The target is a bacterial cupin domain-containing protein: MEEKMKAINLKEAGAAIPNLYQYQTIARVNDHTFTLVRVKERRLDFHIHEDSDELFFIVSGNMELEFRDTITKLKEGDMCLVPRGTEHRPICTTEVTCLLVERRGTLTPSNTGGSYGENS

The starting design is an 86-residue minibinder: MSEIERRRARDAAGYKSKIPDKELSNLLLYIFSPGYPRPPWSEAQYARQFQVSPPRLRRLLRRNGLGEYRGEFRRVERERRRRAAQ

A model of the two together, with the target as the first chain:
């Protein structure tokens, strides 16, 4: 509760995450989450979000976002919006700290993988 | 062959992730957290997404208390087949 009105430094918060691929949600704005993660891998997973956009913001390091026909190179301070329905894959050869902004909220079959979200 | 096509050919050759099981477990726990906007994918689609074999994915799910999602994977696979038959 008290932490909700304090400044959050993204580099410091990211550096405090002890493990790679450990996602730390640092804020929630309406139905969107702001989540930090540290990653390192030459090939990251391809994926697609059919029902939601995803925003990548580079806190530190360098990342490429591979799309079907192009590669977008991102450096510290850059962001890239990945529209829903767009297949993409993060690529990095060195460690990167990334902030993800993603919709999180209404539980539907397309938005959840739990028994609580099973509806048709 | 473009750079993108070359990268995809290497990846398509197999489900071999260099990411250690501990770090993949962290990713799985995030993806299967409440309210996360997970795509409605089958087990095979998730295995491909994480570049692991289906048996490795199943093991990681079980080890992290996520084994209950196998029912969802089966339901998703049935629905996908139904839609593809249209």
């Amino acid at each position: 509760m008290e932490e909700k009105m304090k400044a959050i430094n993204l580099k410091e918060a990211g550096a405090a995450i002890p493990n790679l691929y450990q996602y730390q949600t640092i804020a929630r704005v309406n139905d969107h989450t702001f989540t930090l993660v540290r990653v390192k891998e030459r090939r990251l997973d391809f994926h697609i979000h059919e029902d939601s956009d995803e925003l990548f913001f580079i806190v530190s390091g360098n990342m490429e976002l591979e799309f079907r026909d192009t590669i977008t190179k991102l450096k510290e301070g850059d962001m890239c919006l990945v529209p829903r329905g767009t297949e993409h894959r993060p690529i990095c050869t060195t460690e990167v700290t990334c902030l993800l902004v993603e919709r999180r909220g209404t539980l539907t079959p397309s938005n959840t993988g739990g028994s609580y979200g099973e509806n048709s | 062959m473009s750079e993108i096509e070359r990268r995809r050919a290497r990846d398509a050759a197999g489900y071999k992730s260099k990411i250690p099981d501990k770090e993949l477990s962290n990713l799985l726990l995030y993806i299967f957290s409440p309210g996360y906007p997970r795509p409605p994918w089958s087990e095979a689609q998730y295995a491909r997404q994480f570049q692991v074999s289906p048996p490795r994915l199943r093991r990681l799910l079980r080890r992290n208390g996520l084994g209950e999602y196998r029912g969802e994977f089966r339901r998703v696979e049935r629905e996908r087949r139904r839609r593809a038959a249209q």

The binder's first helix lies against target E64, E66, R89 and the stretch from F67 to I71. Its second helix covers target L20, Y21 and Y23, the following loop reaches target H49 and R104, and its third helix meets target D45 and H47.

All structures and binding effects here are computed estimates, untested by experiment. Each step modifies the baseline, meaning the best design so far. Residues belong to the binder unless marked as the target's.

## Step 1: S33P/Y36R

The predicted outcome for S33P/Y36R, relative to the baseline, is a loss. In the loop, S33 hydrogen-bonds to target R104, while Y36 rests against target H49 and R104 and hydrogen-bonds to target E102. Arginine may be unwelcome so near another positive charge, but the variant has no reliable pose to check.

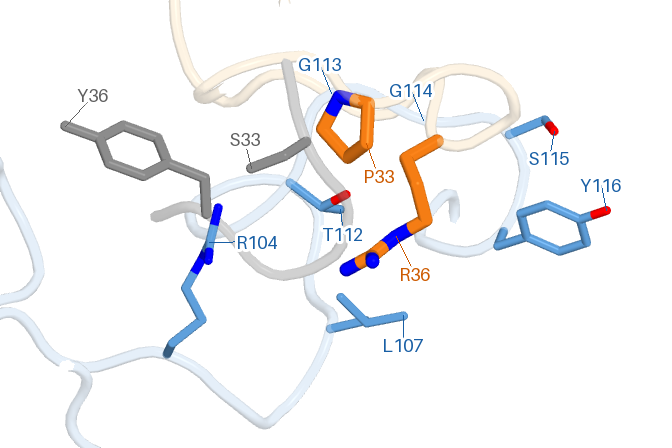
S33P/Y36R near target R104 and L107, with old side chains gray, new ones orange and target residues blue. Only one of the repeated predictions is pictured each time, with dashes for its possible hydrogen bonds; the text follows the consensus of the predictions, so the two can differ.

## Step 2: R7Q/Q49V

The binder with R7Q/Q49V is expected to bind less avidly than the baseline. R7 in helix 1 forms a salt bridge with target E64, and Q49 in helix 3 hydrogen-bonds to target H47. The new contacts are uncertain, but glutamine lacks the charge and valine's side chain cannot hydrogen-bond, so either swap could hurt.

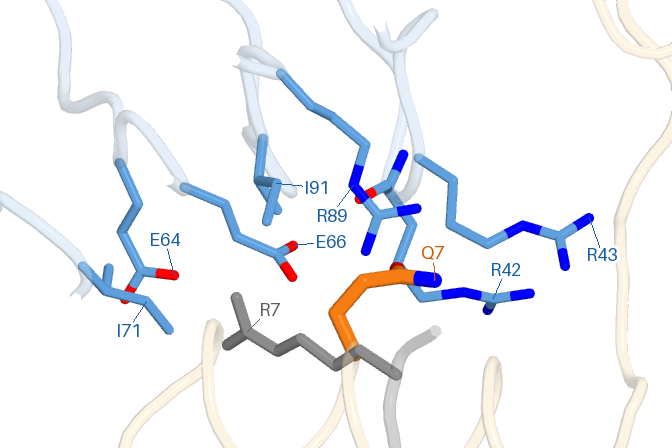
R7Q beside target E64, E66 and I91.

## Step 3: I4H/G35Y

The I4H/G35Y variant may well bind less tightly than the baseline, according to the prediction. I4 in helix 1 nestles against target D69, T70 and I71, while loop residue G35 grazes target R104 and G105. No convincing pose emerges. Polar histidine may pack poorly, or tyrosine may crowd the loop.

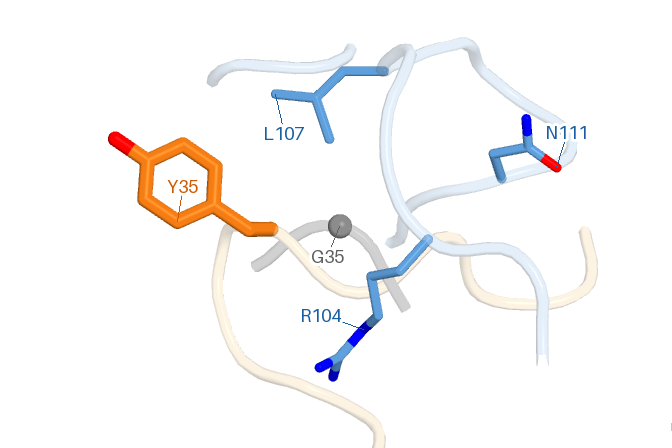
G35Y near target R104, L107 and N111.

## Step 4: R10K/R48Q

In a word, the prediction for R10K/R48Q is neutral. R10 in helix 1 only brushes target R43, and lysine still leaves a positive charge beside it. Position 48 in helix 3 makes no lasting contact before or after. Neither swap is kept.

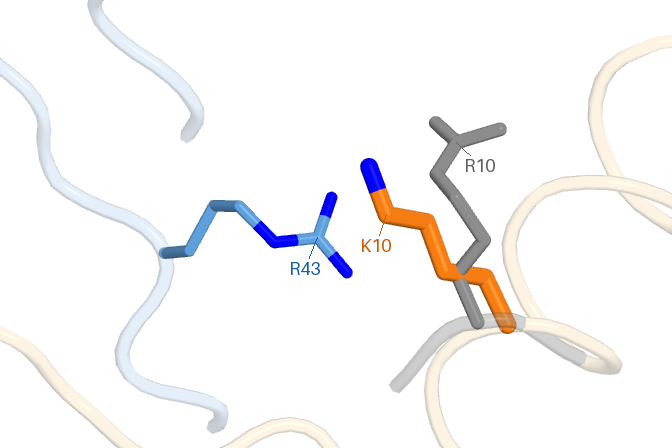
R10K beside target R43.

## Step 5: I4T/I19D

As modeled, I4T/I19D probably impairs binding. Threonine offers less nonpolar surface to target D69 through I71, and aspartate puts a charge where loop residue I19 meets target Y21 and L44. Lost hydrophobic packing is a plausible cause, though the variant cannot be placed reliably.

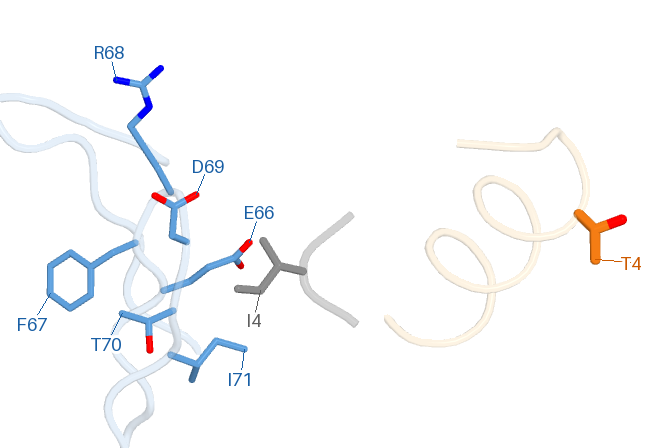
I4T beside target D69, T70 and I71.

## Step 6: Y30T/F50K

Once Y30T/F50K is made, the binder is predicted to grip more loosely than the baseline. Y30 in helix 2 lies against target Y23 and T35 and hydrogen-bonds to target E102, a span threonine probably cannot cover. F50 has no steady target partner but might support helix 3. Without a dependable pose, both swaps remain suspects.

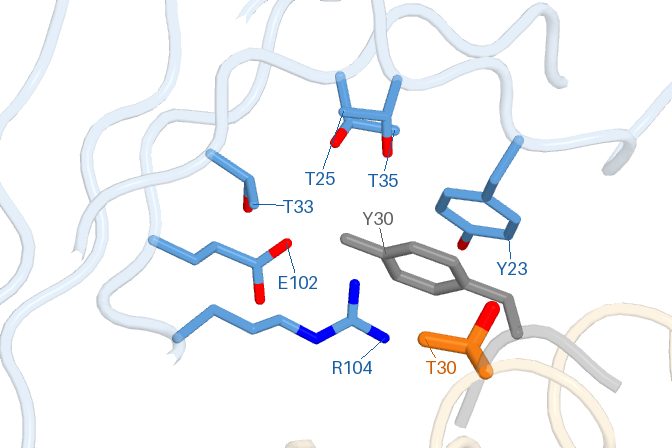
Y30T among target Y23, T35 and E102.

## Step 7: P37T/F50A

Against the baseline, P37T/F50A comes out as a computed loss. Loop residue P37 only skims the surface around target R103 and R104, F50 has no consistent contact, and the variant's placement is unresolved. The contacts do not explain this result.

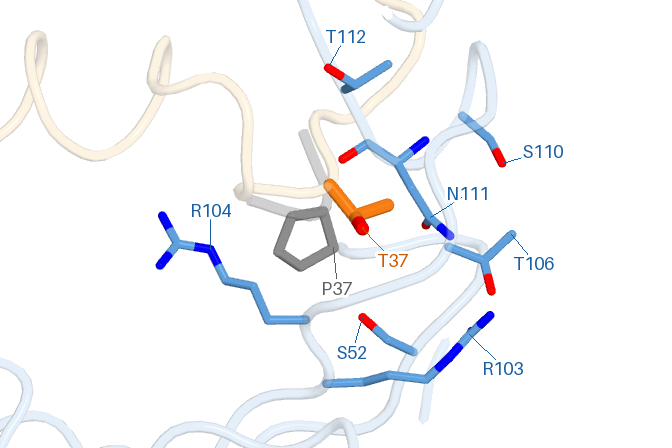
P37T near target S52, R103 and R104.

## Step 8: I4M/L27Y

With I4M/L27Y, predicted binding is less avid than the baseline's. Flexible methionine replaces a branched side chain against target D69 through I71, and bulkier tyrosine replaces the helix 2 leucine touching target Y23. Shape may matter at either spot, although there is no trustworthy pose to inspect.

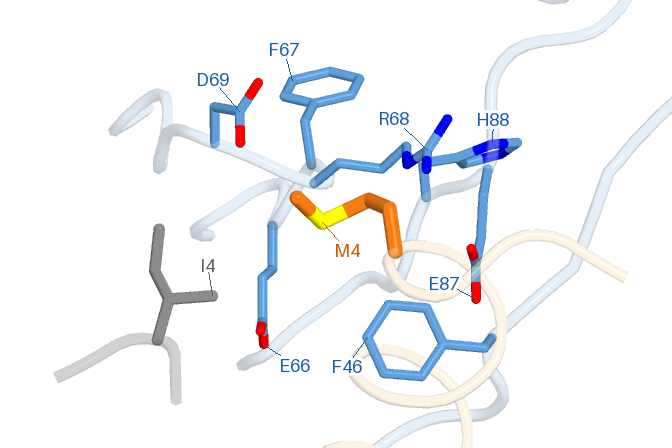
I4M near target F67, R68 and D69.

## Step 9: Q49W/R75Y

The prediction suggests that Q49W/R75Y may well bind less tightly than the baseline. Q49 fits against target D45 and hydrogen-bonds to both the backbone and side chain of target H47, which bulky tryptophan is unlikely to reproduce. R75 in helix 5 has no regular target contact, making Q49W the likelier cause, though the new pose is uncertain.

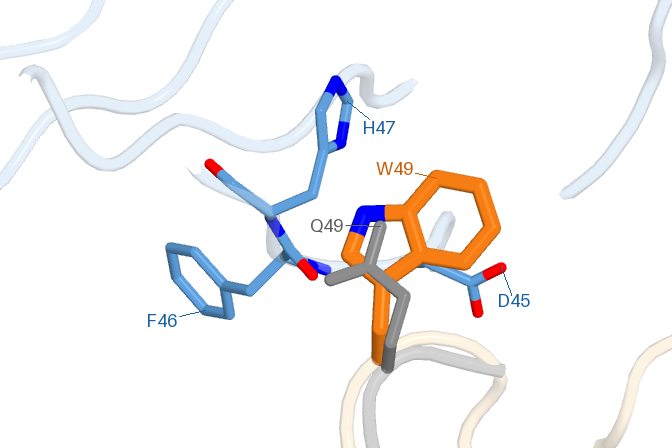
Q49W beside target D45, F46 and H47.

## Step 10: R10E/S33P

Summed up briefly, the prediction for R10E/S33P is far better. E10 lies against target R43 and forms a salt bridge, where R10 offered only a like charge. P33 gives up serine's hydrogen bond to target R104 and finds no steady replacement.

The pose also shifts. R7 gains packing and a backbone hydrogen bond with target R43 despite their like charges, while Y30 loses target T35 and E102, and W41 leaves target H47. The charge reversal is the most natural explanation for the gain, but it is never tested alone. Both swaps enter the baseline.

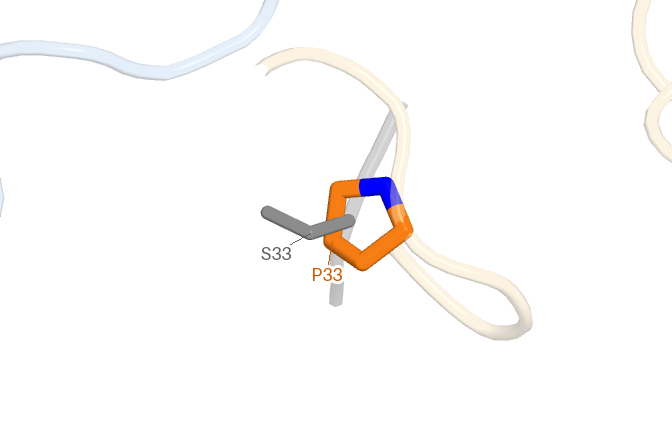
S33P, with no target residue close enough to be drawn.

## Step 11: Y15L/K22Q

Y15L/K22Q probably impairs binding, and by a large computed margin. Loop residue Y15 now leans on target R43, whereas K22 in helix 2 hardly reaches target N19. The variant has no clear pose, but leucine may be a poor substitute for an aromatic ring against arginine.

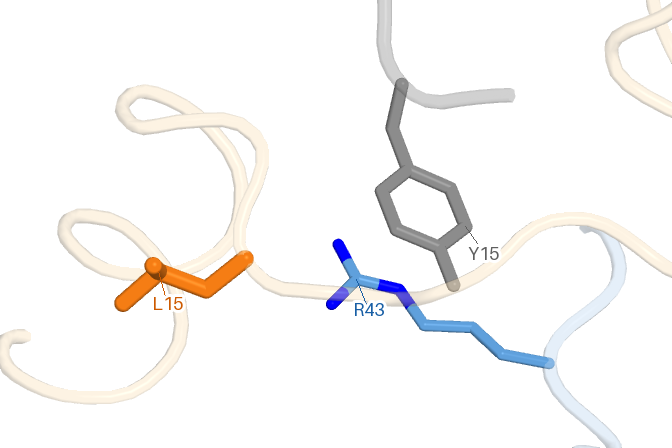
Y15L beside target R43.

## Step 12: I19E/Q49S

With I19E/Q49S in place, the expected grip is far looser than the baseline's. I19 rests on target Y21, and Q49 now hydrogen-bonds to the backbone of target D45 and F46. Glutamate brings charge to a hydrophobic contact, and serine may be too short to replace glutamine. No reliable pose separates these explanations.

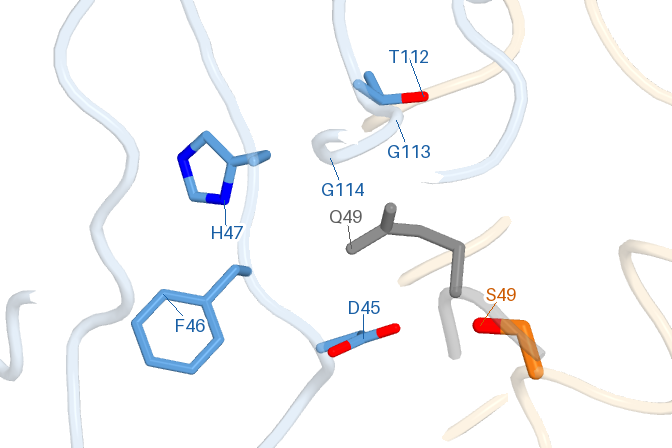
Q49S near target D45, F46 and T112.

## Step 13: K22N/Q45V

The predicted outcome for K22N/Q45V, set against the baseline, is a wash. N22 drops a marginal contact with target N19. In helix 3, Q45 grazes target Y116 and G117, whereas V45 settles against target G113 and E118. Y36 gains a hydrogen bond to target S110, but W41 loses target G117 and R48 loses target Y116. These changes may cancel out, and the baseline stays.

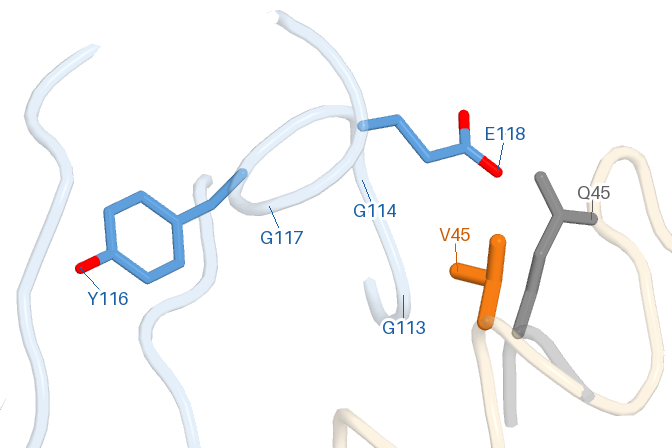
Q45V near target G113, Y116 and E118.

## Step 14: I4R/K18H

The binder with I4R/K18H should, by prediction, bind far less avidly than the baseline. Loop residue K18 only just reaches target E41, while I4 still sits against target D69 through I71. Long, charged arginine may fit that patch badly, though the variant's contacts cannot be established.

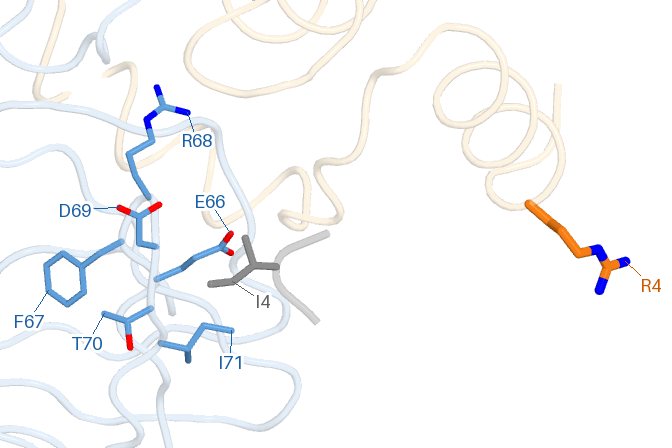
I4R beside target R68, D69, T70 and I71.

## Step 15: E23D/Q51F

As modeled, E23D/Q51F may well bind more tightly than the baseline. D23 in helix 2 preserves the packing on target L20 and Y21. In the loop after helix 3, Q51 touches only target L44, whereas F51 covers target R43, L44 and D45, plausibly because its ring offers a broader nonpolar face.

The pose shifts again, bringing I19 onto target E41 and F50 onto target L44, while Y30, F32 and P40 lose target L107, P109 and S110, respectively. Either swap could contribute to the gain, and both are carried forward.

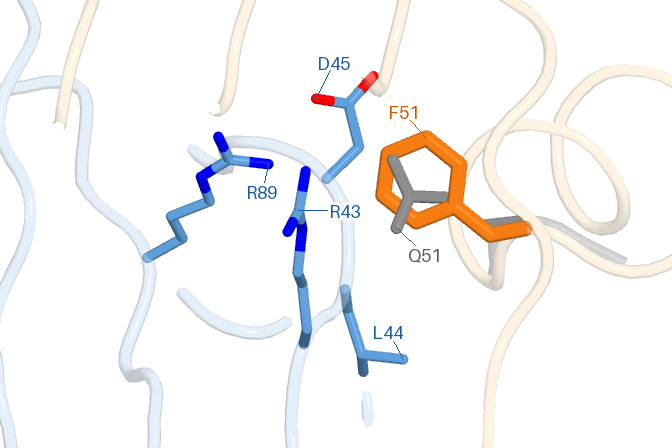
Q51F beside target R43, L44 and D45.

## Step 16: P39S/F50L

The one-word prediction for P39S/F50L is neutral. Loop residue S39 gives up proline's contact with target Y116, and R8 loses its packing on target F46. L50 still meets target L44, suggesting that leucine can do phenylalanine's job here. Neither swap is kept.

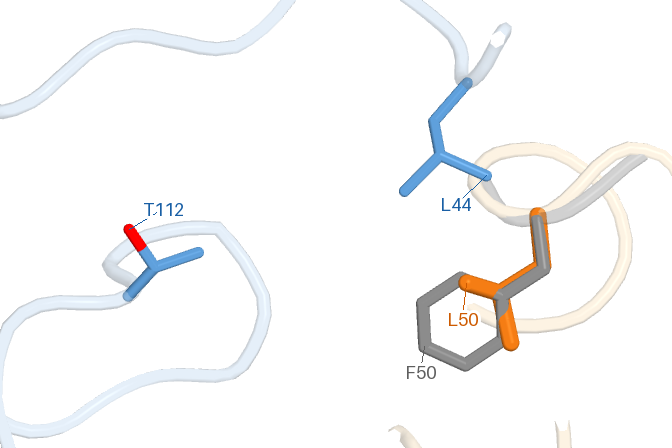
F50L near target L44 and T112.

## The resulting design

The best design is the step 15 variant, which carries R10E/E23D/S33P/Q51F and is predicted to bind far better than the start, with a confidently modeled interface: MSEIERRRAEDAAGYKSKIPDKDLSNLLLYIFPPGYPRPPWSEAQYARQFFVSPPRLRRLLRRNGLGEYRGEFRRVERERRRRAAQ

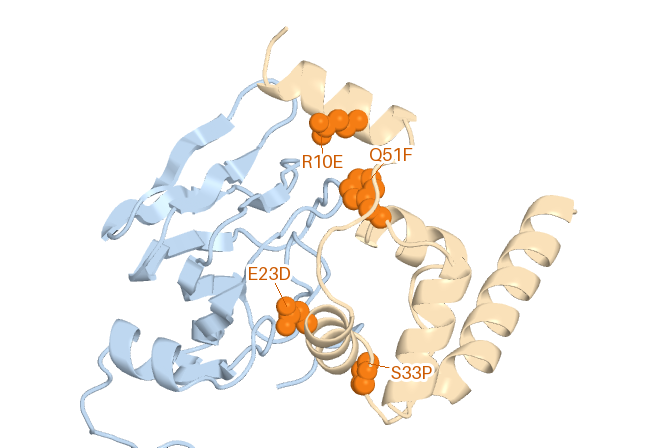
The final complex, with the target pale blue, the binder pale orange and side chains that differ from the start as orange spheres.

## What this target wants

The predictions favor a binder that surrounds target R43, with acidic E10 and D11 forming salt bridges and aromatic Y15 and F51 supplying packing. Charge pairing continues along helix 1, where R7 meets target E64 and E66, and D11 also meets target R89.

They also favor isoleucine at positions 4 and 19, L27 and Y30 against target Y23, and glutamine at 49 to hydrogen-bond with the target backbone. Position 50 appears to accept phenylalanine or leucine against target L44. Several residues, including I31, F32, P33 and P37, gather around target Y116, although the contact from P39 seems dispensable.

The predictions argue against replacing I4 or Q49, placing an acid at 19, removing the charge at 7, or losing the rings at 15, 30 and 36. Because every swap is tested with a partner, these preferences remain inferences, best supported where losses recur, at positions 4, 19 and 49.